Minibinder variants against the ribonuclease P protein component

Target, ribonuclease P protein component: MLPANNRLKNKKVFNDIFRYGKTFSNDVFMMKMTTARSGDATQFGFGVGLKFSKKATRRNKVKRWMREAVRKKIEKITPGHRVIFLANPKYPEEKLNLEIIQKNIDSLFKKAKIIQEE

Starting binder: SYLERLKRSIERDLSIVFLKMYFDTEDDDDMSDDELDRKLDRLFRRILRKLIELERREGPSEEFRRQKSSLKDLYQFYDPKRPDKRIARFIARQ

The predicted pose of the binder on its target:
């Protein structure tokens, strides 16, 4: 479970990040990011919509996998960002698993240059 | 002013598409794939018309480019059964 101080909760904030944020993407996710000047912990939001899957249980499972992928790297993420990950509805839902999600989230952290390796 | 109302209207429509594509709403659970697609298609066409009007009124301003970029991001992940060629050409145009 992602710590409370790393969670975005307000959908209006998600829309602001989508509108003004820098975009990074791969086949599985689009990542949008804004940066505040504070040292506050980086916060994350996750979108998995009806175009991806009609099954609410599947959408929630994918969101849980995305949260786990972020949680595993959270200590290495630089502070001060607000980030959303949006699942690509064109990516086949049946192919998605935690390994694929972790790989593609890690790749986006590297593209955005917000992960400390050491 | 009309121009500011137009900009806010585009922003509102982009927000609606974003929320429908990525987040569950109370009324979405009963919606068929065809109903969702038709609703999204109408919203994308409405955004296109408003962006064309915004460009006519003030040219390719920073606000226009930002809103066009948001449309592009949303449309790239949208997979319509019948893609609208006018939207695709508009997004591709520099």
């Amino acid at each position: 479970m992602l710590p409370a101080n790393n969670r975005l909760k307000n959908k209006k904030v998600f829309n602001d990040i989508f509108r003004y944020g820098k975009t990074f993407s791969n086949d599985v996710f689009m990542m949008k990011m804004t940066t505040a000047r504070s040292g506050d912990a980086t916060q994350f939001g996750f979108g998995v919509g009806l175009k991806f899957s009609k099954k609410a249980t599947r959408r929630n499972k994918v969101k849980r996998w995305m949260r786990e992928a972020v949680r595993k790297k959270i200590e290495k993420i630089t502070p001060g960002h607000r980030v959303i990950f949006l699942a690509n509805p064109k990516y086949p839902e049946e192919k998605l698993n935690l390994e694929i999600i972790q790989k593609n989230i890690d790749s986006l952290f590297k593209k955005a240059k917000i992960i400390q390796e050491e | 002013s009309y121009l500011e109302r137009l900009k806010r209207s585009i922003e509102r429509d982009l927000s609606i598409v974003f929320l429908k594509m990525y987040f569950d709403t109370e009324d979405d659970d009963d919606m068929s794939d065809d109903e969702l697609d038709r609703k999204l298609d109408r919203l994308f066409r409405r955004i296109l018309r408003k962006l064309i009007e915004l460009e006519r009124r003030e040219g390719p301003s920073e606000e226009f480019r930002r809103q066009k970029s948001s449309l592009k991001d949303l449309y790239q992940f949208y997979d319509p059964k019948r893609p609208d060629k006018r939207i695709a050409r508009f997004i591709a145009r520099q």

All structures and outcomes here are computed predictions, and none has been confirmed by experiment.

Q: The starting binder is the first template, meaning the best design so far. Its loop residue Asp24 hydrogen-bonds to target Lys11 and pairs with Arg59, while its Phe77, in helix 4, rests against target Phe29, Met30, Asn88 and Pro89. Would switching to Asp24→Gln/Phe77→Asp improve predicted binding?

A: No, a setback, and the variant cannot be placed reliably on the target. Losing a salt bridge or putting charge on a largely nonpolar patch could each be responsible.

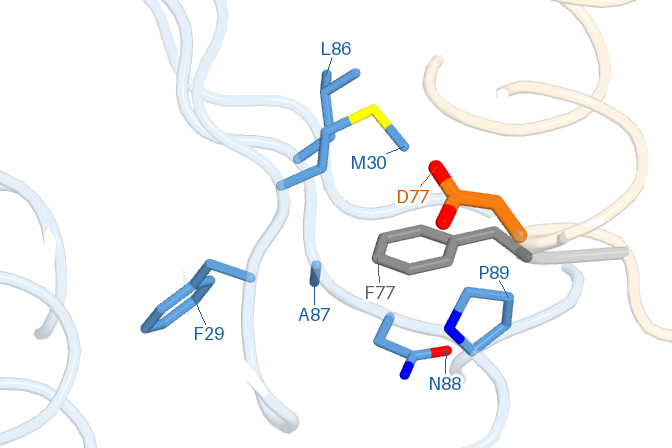
Phe77→Asp overlaid on the template's pose near target Phe29, Met30 and Pro89, with the old side chain gray, the new one orange and target residues blue. Only one of the repeated predictions is pictured each time, with dashes for its possible hydrogen bonds; the text goes by what most predictions agree on, which may be fewer bonds.

Q: Binder Asp33, in helix 3, forms a salt bridge with target Lys54. Is Asp33→Leu a predicted upgrade?

A: Yes, an upgrade, and it becomes the template. Leucine still touches target Lys54 and also reaches Leu50, suggesting that nonpolar contact with this loop outweighs the charge pair.

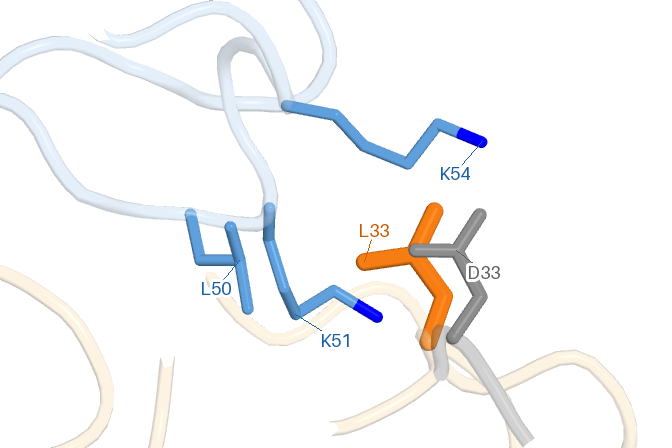
Asp33→Leu beside target Leu50, Lys51 and Lys54.

Q: Binder Phe18, in helix 1, nestles among target Phe14, Asn15, Phe18, Ile84 and Leu86. Is modelled binding with Phe18→His tighter, looser or the same?

A: Much looser. Histidine keeps only target Phe18 and Leu86. Its smaller, more polar ring probably fills this hydrophobic site poorly.

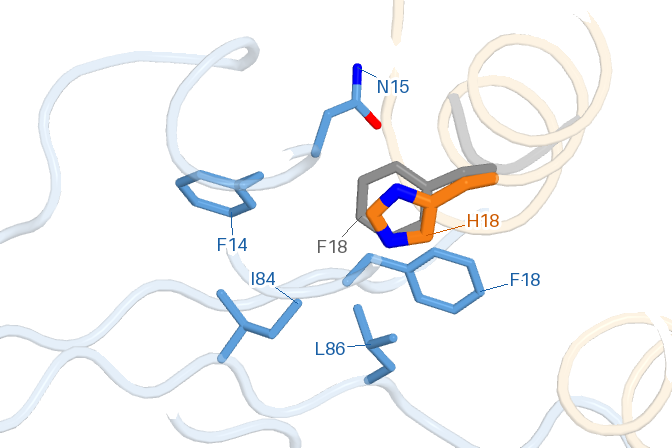
Binder Phe18→His among target Phe14, Phe18, Ile84 and Leu86.

Q: Binder Met21, in helix 1, grazes target Gly49 and Leu50. Does Met21→Leu gain or lose predicted affinity compared with the template?

A: It loses affinity. Leucine brushes the same residues plus Lys51, while binder Asp73 loses its hydrogen bond to target Thr23 and binder Phe77 leaves target Phe29. The branched side chain may shift how the binder sits.

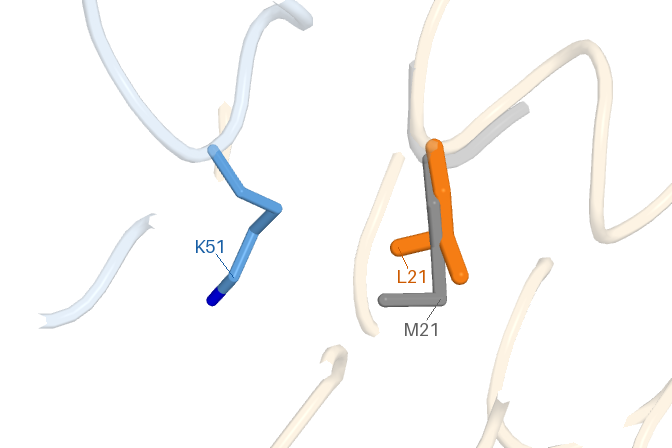
Met21→Leu near target Lys51.

Q: Binder Tyr22, in helix 1, lies against target Gly47 and Leu86 and shares a backbone hydrogen bond with Val48. Binder Asp29, in helix 2, has no lasting target contact. Would Tyr22→Phe/Asp29→Glu be a gain or a loss for predicted binding?

A: A gain, and both mutations are carried forward. Contacts at both positions are unchanged and do not explain it. Shedding the hydroxyl may suit the nonpolar surface, but neither mutation is tested alone.

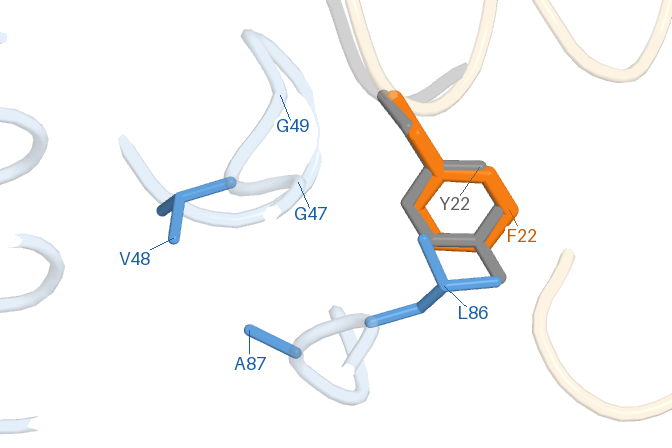
Tyr22→Phe beside target Gly47, Val48 and Leu86.

Q: The binder's loop residue Phe23 touches target Phe14 and Gly47, and its Leu74, in helix 4, meets target Phe18. Would Phe23→Ile/Leu74→Phe compromise the predicted hold?

A: Yes, likely severely. Ile23 only skims target Lys11, while Phe74 still meets target Phe18. Helix 4 also loses a contact with target Met30 and a hydrogen bond to Lys90. Lost packing at 23, crowding at 74, or both could be responsible.

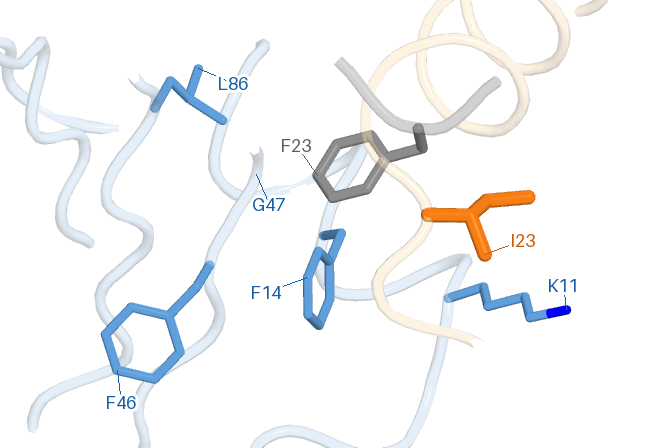
Phe23→Ile near target Lys11, Phe14 and Gly47.

Q: Binder Phe77 covers target Phe29, Met30 and Ala87 through Pro89, and the adjoining loop residue Tyr78 leans on target Lys51. Would replacing the template with Phe77→Thr/Tyr78→Lys improve predicted binding?

A: No, a large setback, with no dependable binding pose. Two aromatic rings vanish and a positive charge arrives near target lysines, and either change could plausibly hurt.

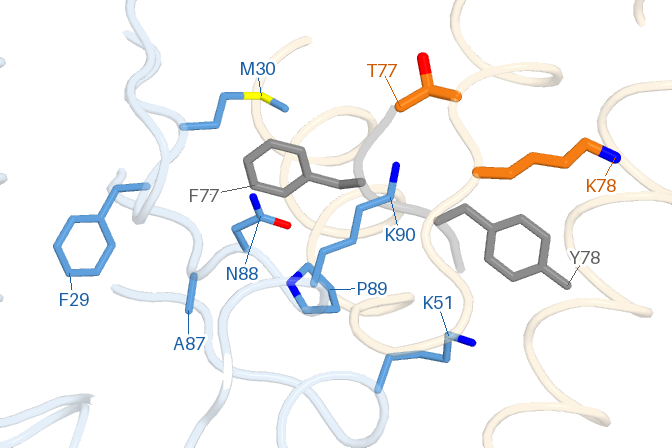
Phe77→Thr/Tyr78→Lys overlaid on the template's pose near target Phe29, Met30, Lys51 and Pro89.

Q: Binder Leu74 sits against target Phe18. Is Leu74→Met alone a predicted upgrade?

A: No, a steep downgrade. Methionine still reaches target Phe18, though binder Asp73 no longer does. That small difference hardly explains the drop, but leucine's exact shape may matter here.

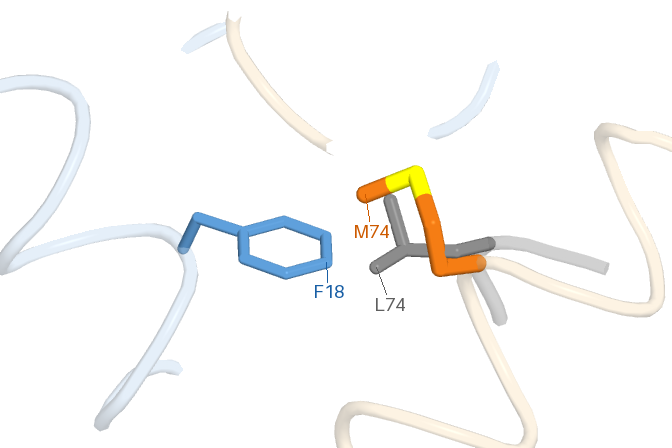
Leu74→Met against target Phe18.

Q: Binder Met21 lies just within reach of target Gly49 and Leu50. What is the predicted verdict on Met21→Ile: tighter, looser or the same?

A: Looser. Isoleucine adds a faint touch on target Lys51, and binder Asp24 settles against target Arg59. Both branched replacements fare worse, so methionine's flexible, unbranched chain may fit better.

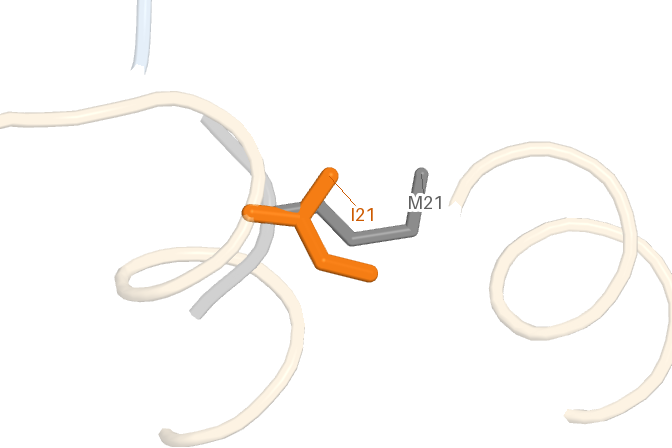
Met21→Ile, with no target residue close enough to be drawn.

Q: Binder Phe23 contacts target Phe14 and Gly47, and binder Arg66, in helix 4, rests on target Tyr20. Is Phe23→Val/Arg66→Glu expected to gain or lose affinity?

A: It loses a great deal of predicted affinity. Val23 touches target Lys11 in place of its former partners, and Glu66 scarcely reaches target Tyr20. Either loss of packing could matter, and a new salt bridge from binder Asp24 to target Lys63 does not compensate.

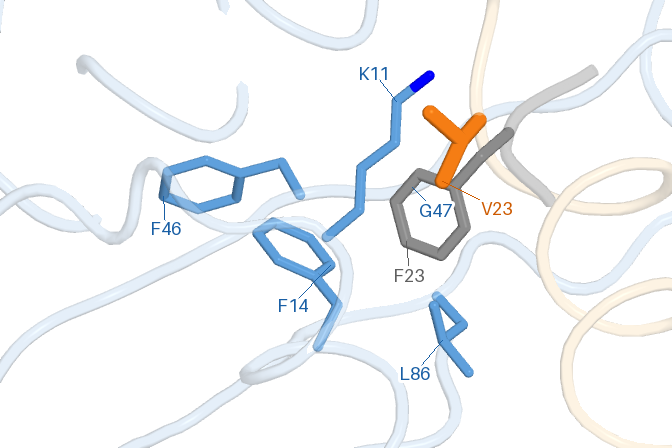
Phe23→Val near target Lys11, Phe14 and Gly47.

Q: Binder Glu26, in helix 2, has no consistent target partner, while binder Asp37, in helix 3, pairs with target Lys51. Would Glu26→Lys/Asp37→Met be a gain or a loss for modelled binding?

A: A large loss, and the binder's placement becomes uncertain. Removing two acids and adding a lysine probably suits this positively charged surface badly, though each mutation's share is unknown.

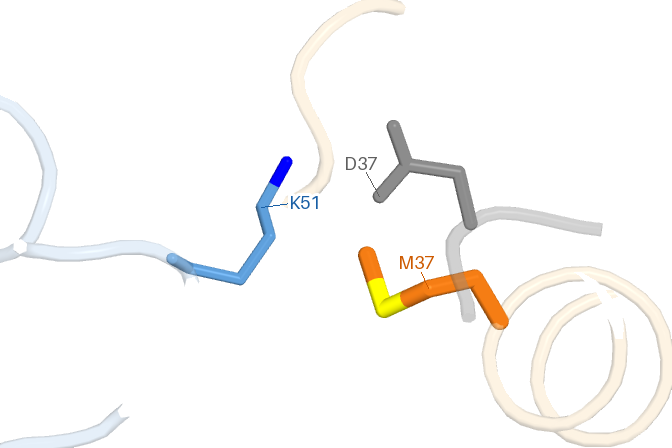
Asp37→Met overlaid on the template's pose beside target Lys51.

Q: Binder Phe23 lies across target Phe14 and Gly47. Would Phe23→Gln compromise the predicted hold?

A: Unlikely; the hold stays about the same, and the template keeps Phe23. Glutamine still touches target Phe14, which isoleucine and valine did not, so reach may matter more than aromaticity. New contacts elsewhere, including binder Ser70 with target Phe18, may also compensate.

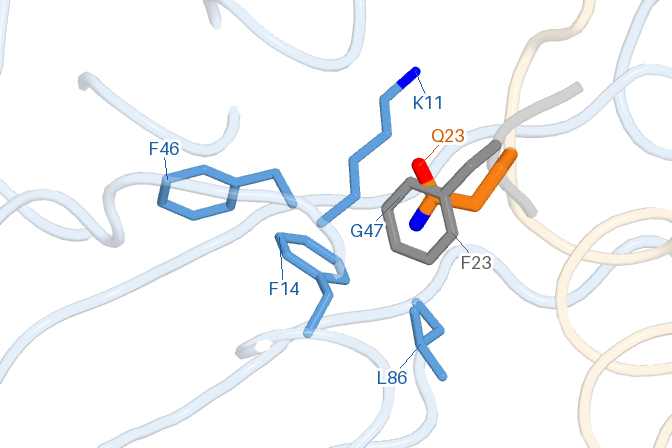
Phe23→Gln near target Phe14, Phe46 and Gly47.

Q: Binder Glu11, in helix 1, lies against target Arg19 and forms a salt bridge with it. Would swapping the template for the Glu11→Asp variant improve predicted binding?

A: Yes, an improvement, and it is kept. Aspartate makes the same contacts, so they leave the gain unexplained.

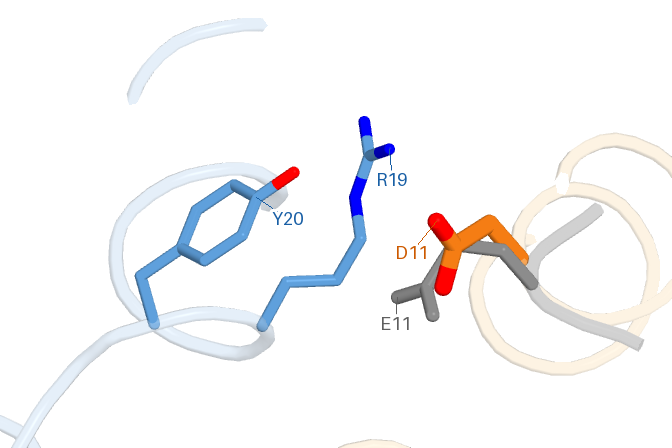
Glu11→Asp beside target Arg19 and Tyr20.

Q: Binder Leu36, in helix 3, fits against target Leu50 and Lys51. Is Leu36→Phe a predicted upgrade?

A: No, a major downgrade. Phenylalanine keeps both partners, but binder Phe23 loses touch with target Leu86, and binder Asp73 loses its hydrogen bond to target Thr23. The bulkier ring may push the binder out of position.

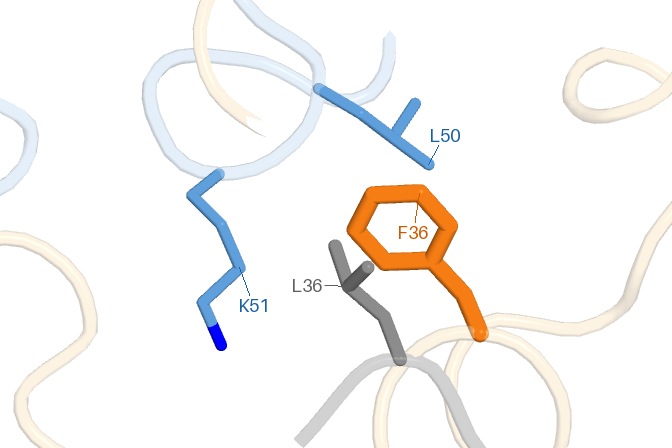
Leu36→Phe against target Leu50 and Lys51.

Q: Binder Asp11 pairs with target Arg19. Does Asp11→Trp make computed binding tighter, looser or the same?

A: About the same, so Asp11 stays. Tryptophan lies against target Arg19 without a salt bridge, while binder Leu14 and Leu40 pick up target Phe18 and Lys51, respectively. Added packing may offset the lost charge pair.

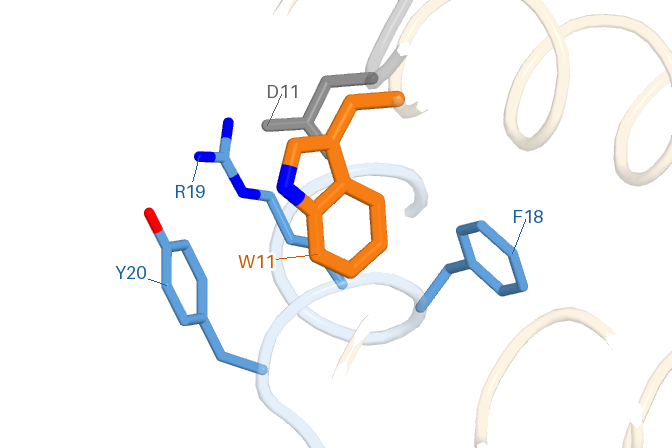
Asp11→Trp near target Phe18, Arg19 and Tyr20.

Q: Binder Ser15, in helix 1, hydrogen-bonds to target Asn15. Does Ser15→Ile gain or lose predicted affinity relative to the template?

A: It gains affinity and becomes the template. Isoleucine spreads over target Asn15, Phe18 and Arg19. That broader contact seems worth more than the hydrogen bond, even though binder Phe18 slips away from target Phe14 and Asn15.

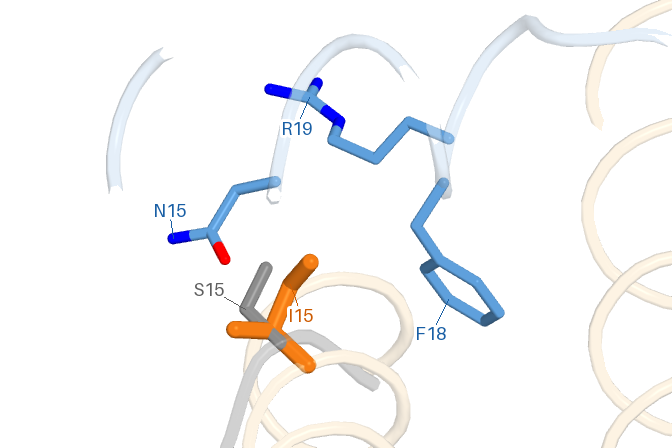
Ser15→Ile against target Asn15, Phe18 and Arg19.

Q: Binder Asp24 rests against target Arg59 in a salt bridge, and binder Gln67, in helix 4, makes no regular target contact. Would Asp24→Pro/Gln67→Ser be a gain or a loss for predicted binding?

A: A gain, and both are kept. Pro24 trades target Arg59 for Gly49 and Leu50, and Ser67 hydrogen-bonds to target Arg19. Binder Phe18 regains target Phe14, though binder Phe22 loses a backbone hydrogen bond to target Gly49. A stiffer loop, the serine's new bond, or both may help.

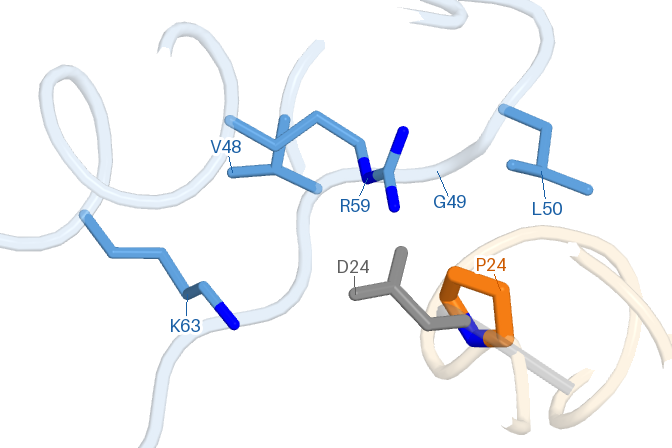
Asp24→Pro near target Gly49, Leu50 and Arg59.

That variant is the best overall and is predicted to bind far better than the start, with a confidently modelled interface. It carries Glu11→Asp/Ser15→Ile/Tyr22→Phe/Asp24→Pro/Asp29→Glu/Asp33→Leu/Gln67→Ser.

Final binder: SYLERLKRSIDRDLIIVFLKMFFPTEDDEDMSLDELDRKLDRLFRRILRKLIELERREGPSEEFRRSKSSLKDLYQFYDPKRPDKRIARFIARQ

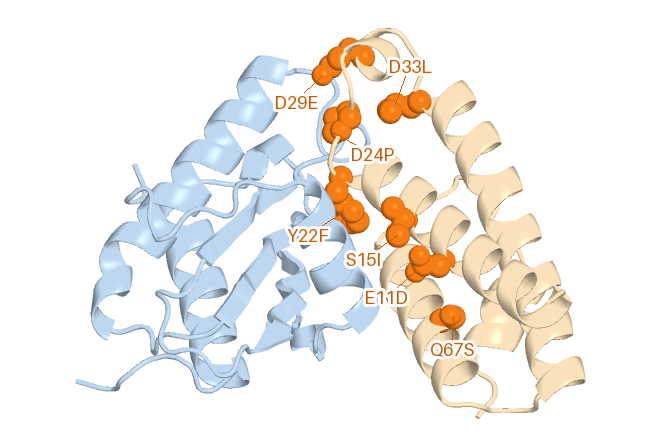
The whole final complex, target pale blue and binder pale orange, with side chains that differ from the start as orange spheres.

Q: What does this target want from a binder?

A: The predictions favor a closely fitted nonpolar core. Binder Phe18, Phe22 and Phe23 cover the surface around target Phe14, Gly47 and Leu86, binder Leu74 meets target Phe18, and binder Phe77 covers the patch around target Phe29 and Pro89. They also favor aliphatic side chains at binder positions 15, 33 and 36, methionine at 21, and Pro24 together with Ser67.

Around that core, the favored design sets binder Asp11, Glu29, Asp37 and Asp73 against target Arg19, Arg59, Lys51 and Lys32, respectively. Not every salt bridge appears necessary, since packing can stand in at binder positions 11 and 33.

The predictions disfavor histidine at binder position 18, branched side chains at 21, a bulky ring at 36 and replacing Leu74. On less direct evidence from paired mutations, they also argue against β-branched residues at 23, small polar residues at 77 and making the binder more positive where it faces the target's lysines.